Side-chain requirements of a minibinder against an Rrf2 family protein

The starting design was a 64-residue helical minibinder, modelled with its N-terminal loop and first two helices lying against a putative Rrf2 family DNA binding protein from Desulfovibrionaceae.

Target sequence: MRLTRAGEYAIRCVLYLAMHQDRTLIGRKEIAEAMDIPAQFLGKVAQQLAKAGVISIRQGSLGGYELARRPQDITLLAVIEAIDGEIFLNDCIQRPGSCDRQAICSVHNVWDTARRQLRDTLGSTTLAELAALEKCACRGQSCEGPRASNG

Starting binder sequence: NFSAEDLEMFDYMYDKIDQNPELRAKADDFFKDLFDDIYAPGVSPGERARRRARHMRKFERMAQ

A model of the two together, with the target as the first chain:
Amino acid sequence: MRLTRAGEYAIRCVLYLAMHQDRTLIGRKEIAEAMDIPAQFLGKVAQQLAKAGVISIRQGSLGGYELARRPQDITLLAVIEAIDGEIFLNDCIQRPGSCDRQAICSVHNVWDTARRQLRDTLGSTTLAELAALEKCACRGQSCEGPRASNG
Amino acid sequence: NFSAEDLEMFDYMYDKIDQNPELRAKADDFFKDLFDDIYAPGVSPGERARRRARHMRKFERMAQ
């Protein structure tokens, strides 16, 4: 599975808000410039994030974006699925009964297991953890992430 | 409200923009027009598909 551009930009947006929780309502232009997100695309991505309850949007000249929940309560999974929808990995999981072999298919169970493991990984990663790692990396320190590698 | 077709189009277009700085300079105006058009109120899935195709042709002319 490959993360879409919309999903990537959604993660960047929410991460920026998580890194700057000392502020309320951060403007679209600021986020777009800081996180290298096309501003018009960010506007549409933010609408989807708000619909999913990840961020709140205030309209008007004094408006902006803010997190709708605490960063420790926002999972990477929630952000990705707000844009790309629920992760299924294969049609036989997304549409039960789409395959005549489902009752006896050994590959079906492997797909379902892989989907659950992926969701568990993304669902155990919070924006608070990612924001802390990003802040640590910006200070030039070696930081321990969800993986043991840089990145 | 992003359809799979929308997401595929966005991936294609932004991949091209990343490879072409001159195209990047035009991207904001292009995408403003595209989003205003395909997400206009009352646009059916079939009409959205036609509008996506029109904007794709415009994008490809702009990108040559």
């Amino acid at each position: 599975m490959r993360l879409t551009r919309a999903g990537e930009y959604a993660i960047r947006c929410v991460l920026y808000l998580a890194m700057h929780q000392d502020r309320t309502l951060i403007g679209r232009k600021e986020i777009a410039e800081a996180m290298d997100i096309p501003a018009q695309f960010l506007g549409k991505v933010a609408q989807q994030l708000a619909k999913a309850g990840v961020i709140s949007i205030r309209q008007g000249s004094l408006g902006g974006y803010e997190l709708a929940r605490r960063p420790q309560d926002i999972t990477l999974l929630a952000v990705i699925e707000a844009i790309d929808g629920e992760i299924f990995l294969n049609d036989c999981i997304q549409r039960p009964g789409s395959c005549d072999r489902q009752a006896i298919c050994s590959v079906h169970n492997v797909w379902d297991t892989a989907r659950r493991q992926l969701r568990d990984t993304l669902g155990s990663t919070t924006l608070a953890e990612l924001a802390a790692l990003e802040k640590c990396a910006c200070r030039g320190q070696s930081c321990e992430g969800p993986r043991a590698s840089n990145g | 409200n992003f359809s799979a077709e929308d997401l595929e189009m966005f991936d294609y277009m932004y991949d091209k923009i990343d490879q072409n700085p001159e195209l990047r300079a035009k991207a904001d105006d292009f995408f403003k027009d595209l989003f205003d058009d395909i997400y206009a109120p009352g646009v059916s899935p079939g009409e959205r598909a036609r509008r996506r195709a029109r904007h794709m042709r415009k994008f490809e002319r702009m990108a040559q």

In the binder's N-terminal loop, F2 sat among target A6, K44, V45, Q48 and I83. Helix 1 ran past target T4, R5, P38 and F41, while helix 2 met target Q40, F41 and K44. All structures and effects described here came from computation, and none from experiment. Each mutant was made from, and compared with, the best design then available, termed the parent sequence.

The first mutant carried Y14→K in helix 1, where the tyrosine had rested against target R5, P38 and F41. This variant of the binder was predicted to lose much of its affinity. It could not be placed reliably on the target, probably because lysine brought a positive charge beside target R5 and covered the nonpolar P38 and F41 poorly.

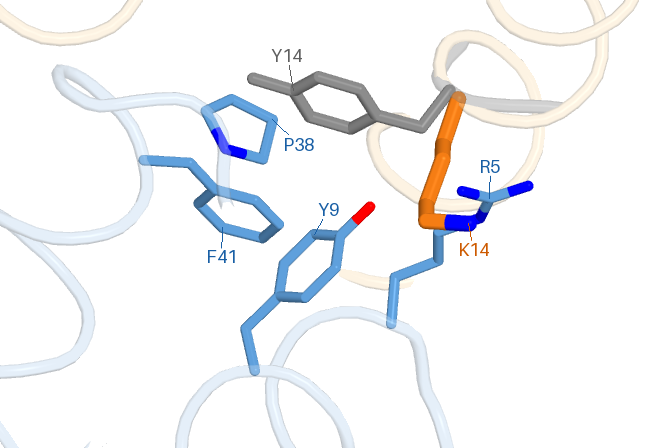
Binder Y14→K beside target R5, Y9, P38 and F41, with the old side chain gray, the new one orange and target residues blue. Throughout, dashed lines are the polar contacts of just the one model drawn; the discussion ignores those that don't recur across predictions.

The edit D11→L replaced an aspartate that touched target T4 and hydrogen-bonded to the backbone of target R5. This edit greatly weakened predicted binding, and no dependable pose emerged. A leucine side chain cannot accept a hydrogen bond, so the target backbone may have been left without a partner.

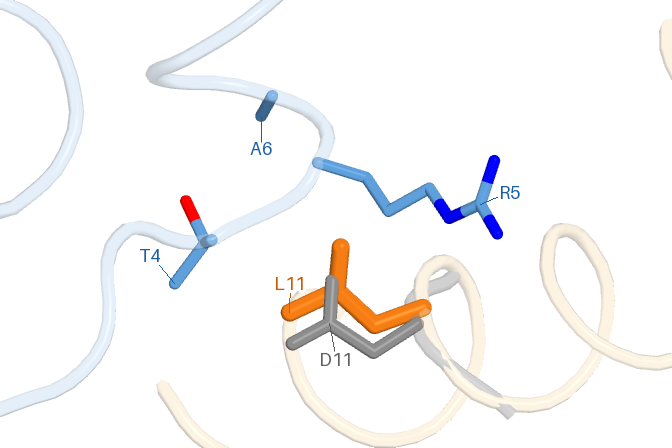
Binder D11→L with target T4, R5 and A6.

In helix 2, F31→G removed a ring that only grazed target Q40. With this edit made, recognition of the target was expected to deteriorate, and the binder's position became uncertain. So slight a contact hardly explained the loss, although glycine may have destabilized the helix or left a gap in the binder's own packing.

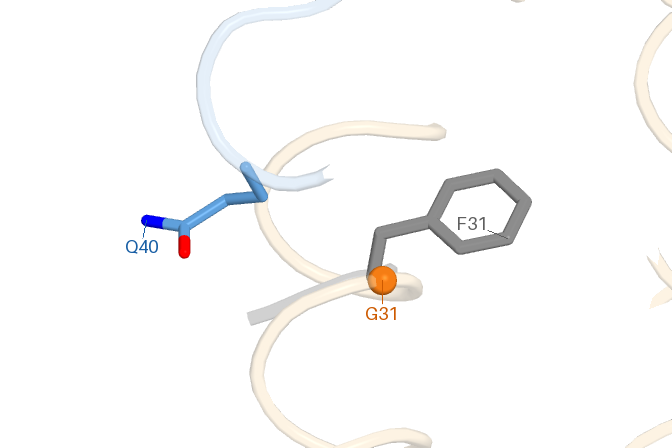
Binder F31→G with target Q40.

The next mutant combined F10→T and F35→Y. Binder F10 had leaned on target F41, and binder F35 on target Q40, F41 and K44. Once both edits were made, the modelled interaction was severely undermined, leaving no well-defined complex. Both added polarity around target F41, a plausible cause, but their effects could not be separated.

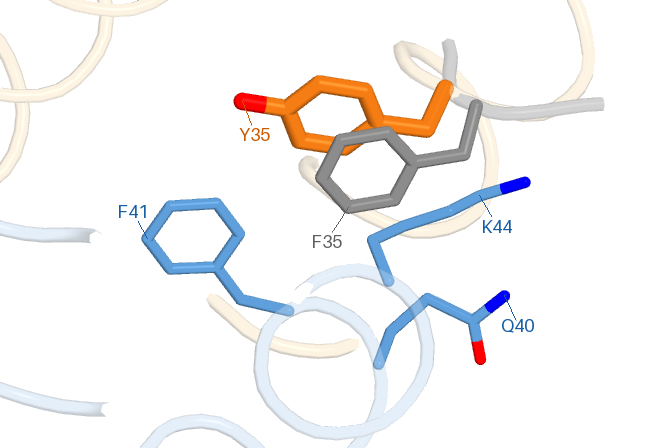
Binder F35→Y with target Q40, F41 and K44.

The edits L7→Y and D11→G altered residues that both touched target T4, the aspartate also bonding to the backbone of target R5. Together they worsened computed binding sharply, and the binder found no settled position. As with D11→L, the hydrogen-bonding carboxylate was gone, though the bulkier tyrosine may also have contributed.

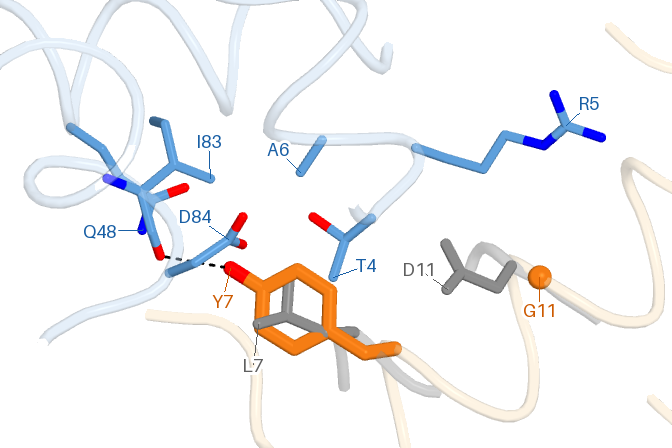
Binder L7→Y and D11→G with target T4, R5, A6, Q48, I83 and D84.

Another mutant paired Y14→L, at the site facing target R5, P38 and F41, with F35→I, at the site facing target Q40, F41 and K44. When its binding was assessed, it was predicted to bind far more strongly than the parent sequence, and both edits were carried forward.

Binder L14 kept the tyrosine's partners, reached target Y9 and formed a backbone hydrogen bond with target R5, while binder I35 retained target F41 and K44. Elsewhere, binder D28 gained hydrogen bonds to the backbone of target A39 and Q40, and binder F31 settled against target P38, although binder F2 lost target A6. The smaller hydrophobic side chains may have let helix 2 seat more closely, but neither edit could be credited alone.

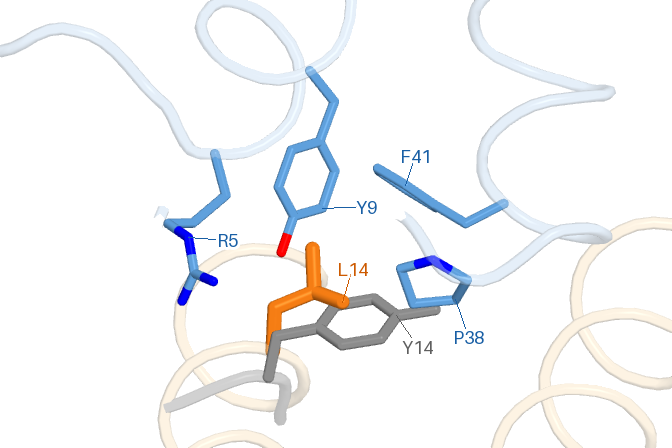
Binder Y14→L with target R5, Y9, P38 and F41.

On this new parent sequence, L14→W changed the leucine lying against target R5, Y9, P38 and F41, and Y39→A shortened a side chain resting on target K44. The variant lost a great deal of predicted affinity and had no trustworthy pose. Tryptophan may have overfilled its site, while alanine probably could not reach the target lysine.

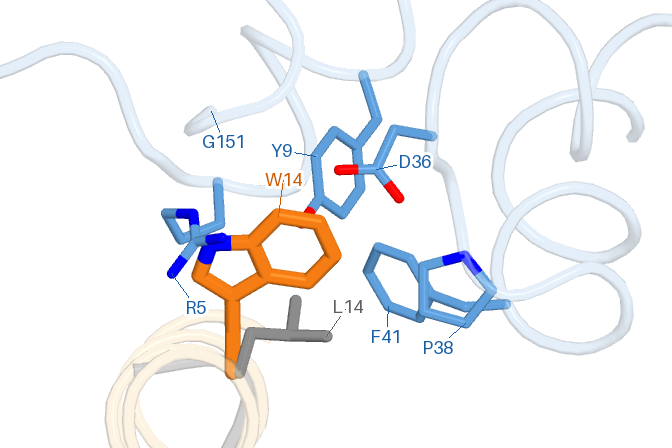
Binder L14→W with target R5, Y9, D36, P38 and F41.

The edit P45→E lay in helix 3, at a position with no lasting target contact. It left predicted binding about as it was and was not retained. The glutamate likewise stayed clear of the target, consistent with a position outside the interface.

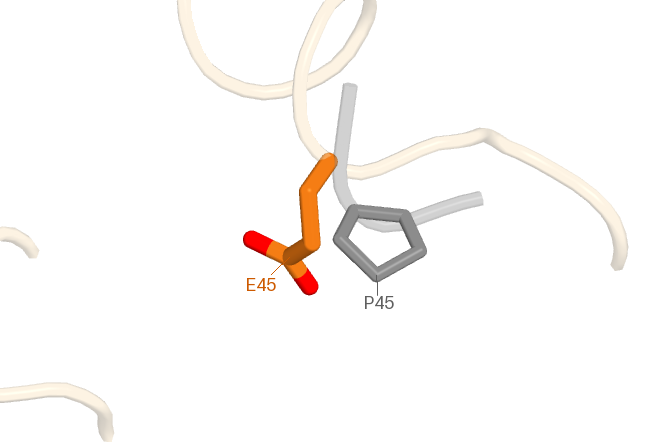
Binder P45→E, with no target residue near enough to draw.

In helix 2, D29→P replaced an aspartate that did not consistently engage the target. With the proline in place, recognition was expected to continue essentially unaltered, and the parent sequence was kept. The new residue made no stable contact either. Proline often disrupts helices, but no such cost was apparent here.

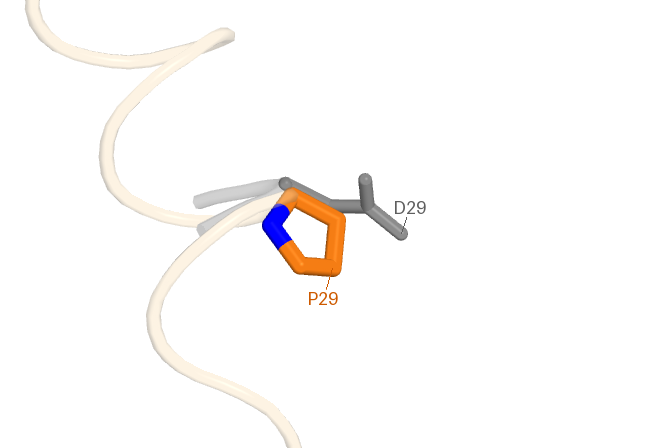
Binder D29→P, with no target residue in drawing range.

The edits L7→V and D15→F changed a leucine touching target T4 and an aspartate salt-bridged to target R5. Once they were made, the computed interaction was badly undermined, and no convincing arrangement was found. Loss of the charge pair and the shorter reach of valine were both possible causes.

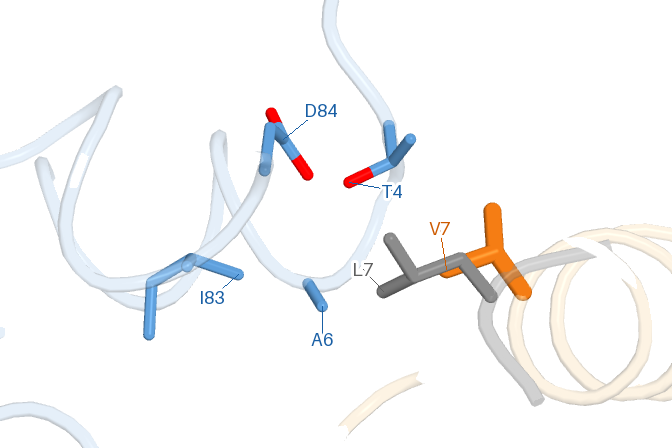
Binder L7→V with target T4, A6, I83 and D84.

Next came V43→L, in a binder loop without persistent target contact. It tended to leave predicted binding alone and was not adopted. The leucine also remained off the interface. A salt bridge between binder D11 and target R2 disappeared, suggesting that this particular pairing mattered little.

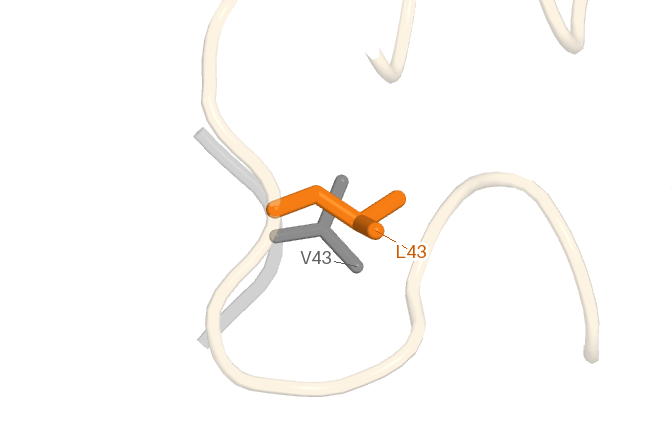
Binder V43→L, with no target residue close enough to show.

The edits D15→W and R24→Y replaced residues that formed salt bridges with target R5 and D36, respectively. On assessment, this mutant was predicted to bind less strongly than the parent sequence. Binder W15 merely brushed target R5, while binder Y24 lay against target P38 and hydrogen-bonded to the backbone of target I37. Target R5 also lost its packing with binder D11 and its hydrogen bond with binder L14. The new contacts apparently did not make up for those given away.

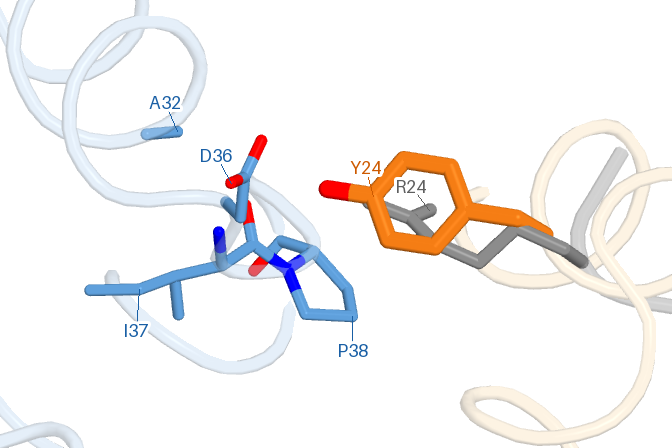
Binder R24→Y with target A32, D36, I37 and P38.

In the following mutant, L14→Q altered the contact with target R5, Y9, P38 and F41, and D18→N altered another salt-bridge partner of target R5. The variant suffered a large loss of predicted affinity, and its placement was unresolved. Glutamine presumably suited the largely nonpolar site poorly, and asparagine lacked the charge to pair with arginine; either could have dominated.

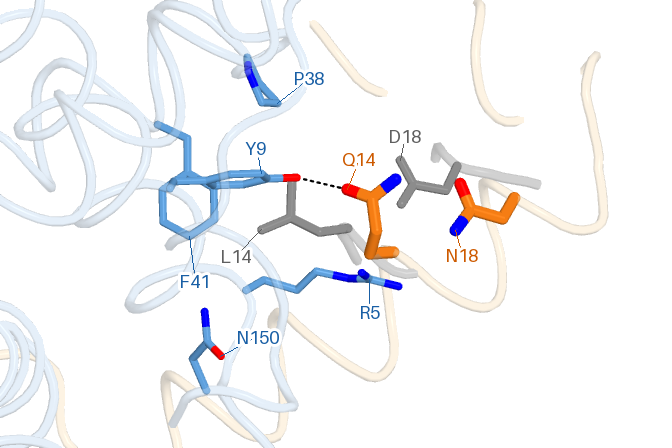
Binder L14→Q and D18→N with target R5, Y9, P38 and F41.

The single edit F10→L exchanged a ring lying against target F41 for an aliphatic side chain. It substantially weakened modelled binding. The leucine still touched target F41, but the surrounding contacts shifted: binder N1 traded its hydrogen bond with target Q48 for one with K51, binder F2 gained target A6 and F41, and binder D28 let go of target Q40. The phenylalanine therefore seemed to hold the binder in register in a way that hydrophobicity alone did not.

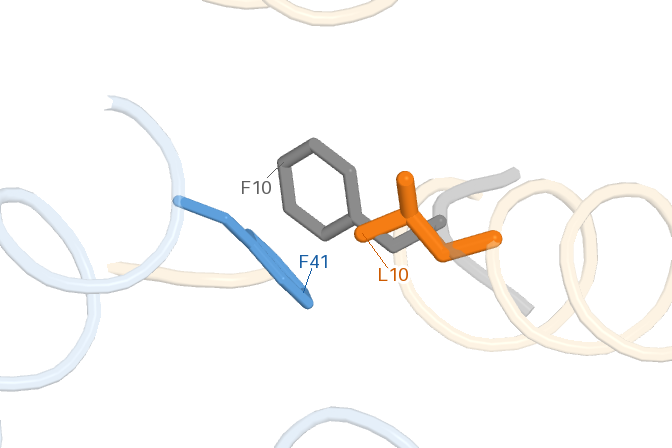
Binder F10→L with target F41.

In the N-terminal loop, F2→H replaced the ring lodged among target K44, V45, Q48 and I83. With this edit, recognition was expected to deteriorate greatly, and no reliable complex was obtained. The smaller, more polar histidine was probably a poor match for the target's valine and isoleucine.

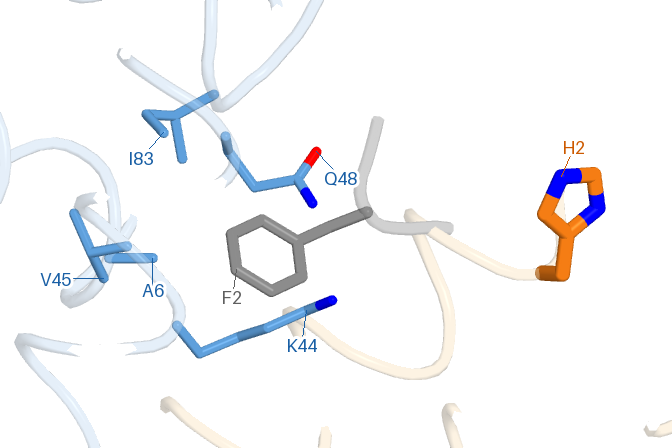
Binder F2→H with target A6, K44, V45, Q48 and I83.

The edit F31→Y added a hydroxyl to a ring that now contacted target P38 and F41. Once it was made, the predicted interaction was heavily undermined. The tyrosine kept target P38 but not F41, and binder D28 lost both its hydrogen bond and its packing with target Q40. There may have been no room for the hydroxyl without displacing helix 2.

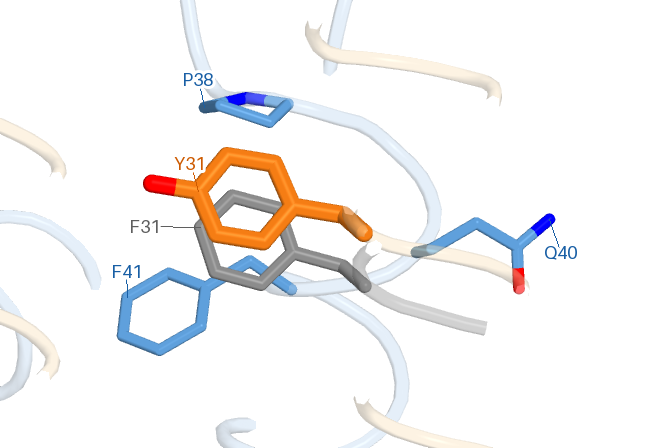
Binder F31→Y with target P38, Q40 and F41.

The edit I35→V trimmed one carbon from a side chain touching target F41 and K44. It worsened computed binding. Valine still met target K44 but no longer F41, suggesting that the extra length of isoleucine was needed to reach the ring.

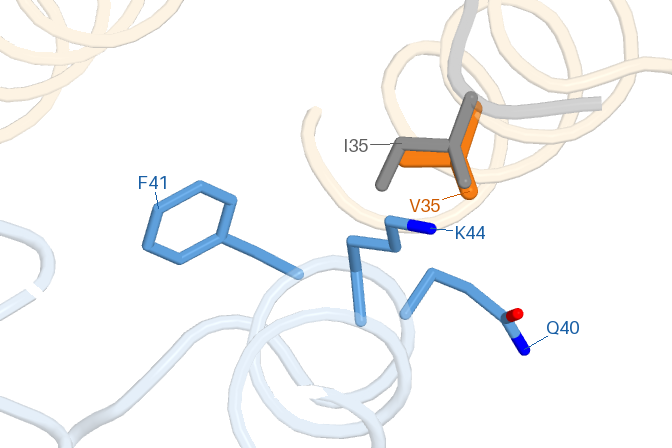
Binder I35→V with target Q40, F41 and K44.

In helix 1, I17→M changed a residue with no sustained target contact. When assessed, this mutant was predicted to bind more strongly than the parent sequence, and the edit was kept. Methionine made no regular contact either, but binder A27 came to rest on target P38, while binder N1 lost its backbone hydrogen bond to target Q48. Repacking between the binder's helices may have been responsible, though the contacts did not establish this.

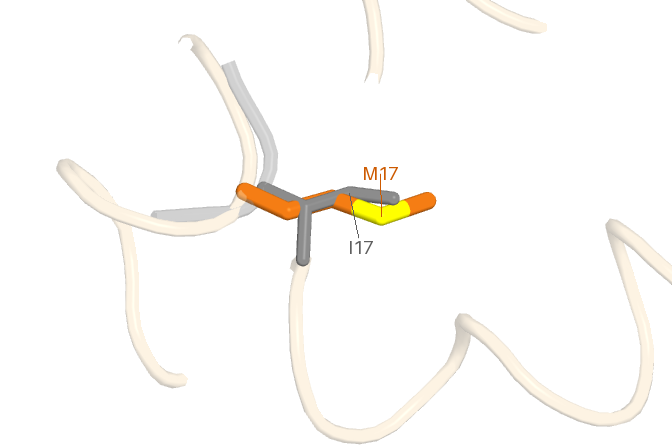
Binder I17→M, with no target residue near enough to appear.

The best design overall thus carried Y14→L, I17→M and F35→I. Its interface was modelled with confidence, and it was predicted to bind far better than the starting design.

Final binder sequence: NFSAEDLEMFDYMLDKMDQNPELRAKADDFFKDLIDDIYAPGVSPGERARRRARHMRKFERMAQ

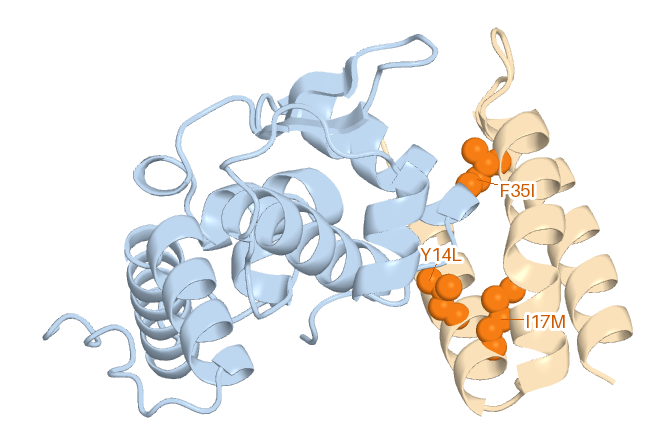
The final complex, with the target pale blue, the binder pale orange and the side chains changed by Y14→L, I17→M and F35→I as orange spheres.

Taken together, the predictions favored a closely fitted nonpolar surface around target P38 and F41. On the binder, this meant phenylalanines at positions 10 and 31 and the combination of L14 and I35, with F2 covering the neighboring patch at target V45 and I83. Methionine at binder position 17 appeared to help indirectly. Around this core, the favored design matched the target's polar groups: binder D11 and D28 hydrogen-bonded to target backbone, binder D15 and D18 paired with target R5, and binder R24 paired with target D36. Of these polar residues, only D11 was tested alone.

The predictions disfavored polar or charged replacements in the nonpolar core, and every mutant that removed an aspartate facing target R5 fared worse. Even conservative changes of size or shape at binder positions 10, 31 and 35 could be costly, whereas the edits tried away from the interface, at positions 29, 43 and 45, made little predicted difference.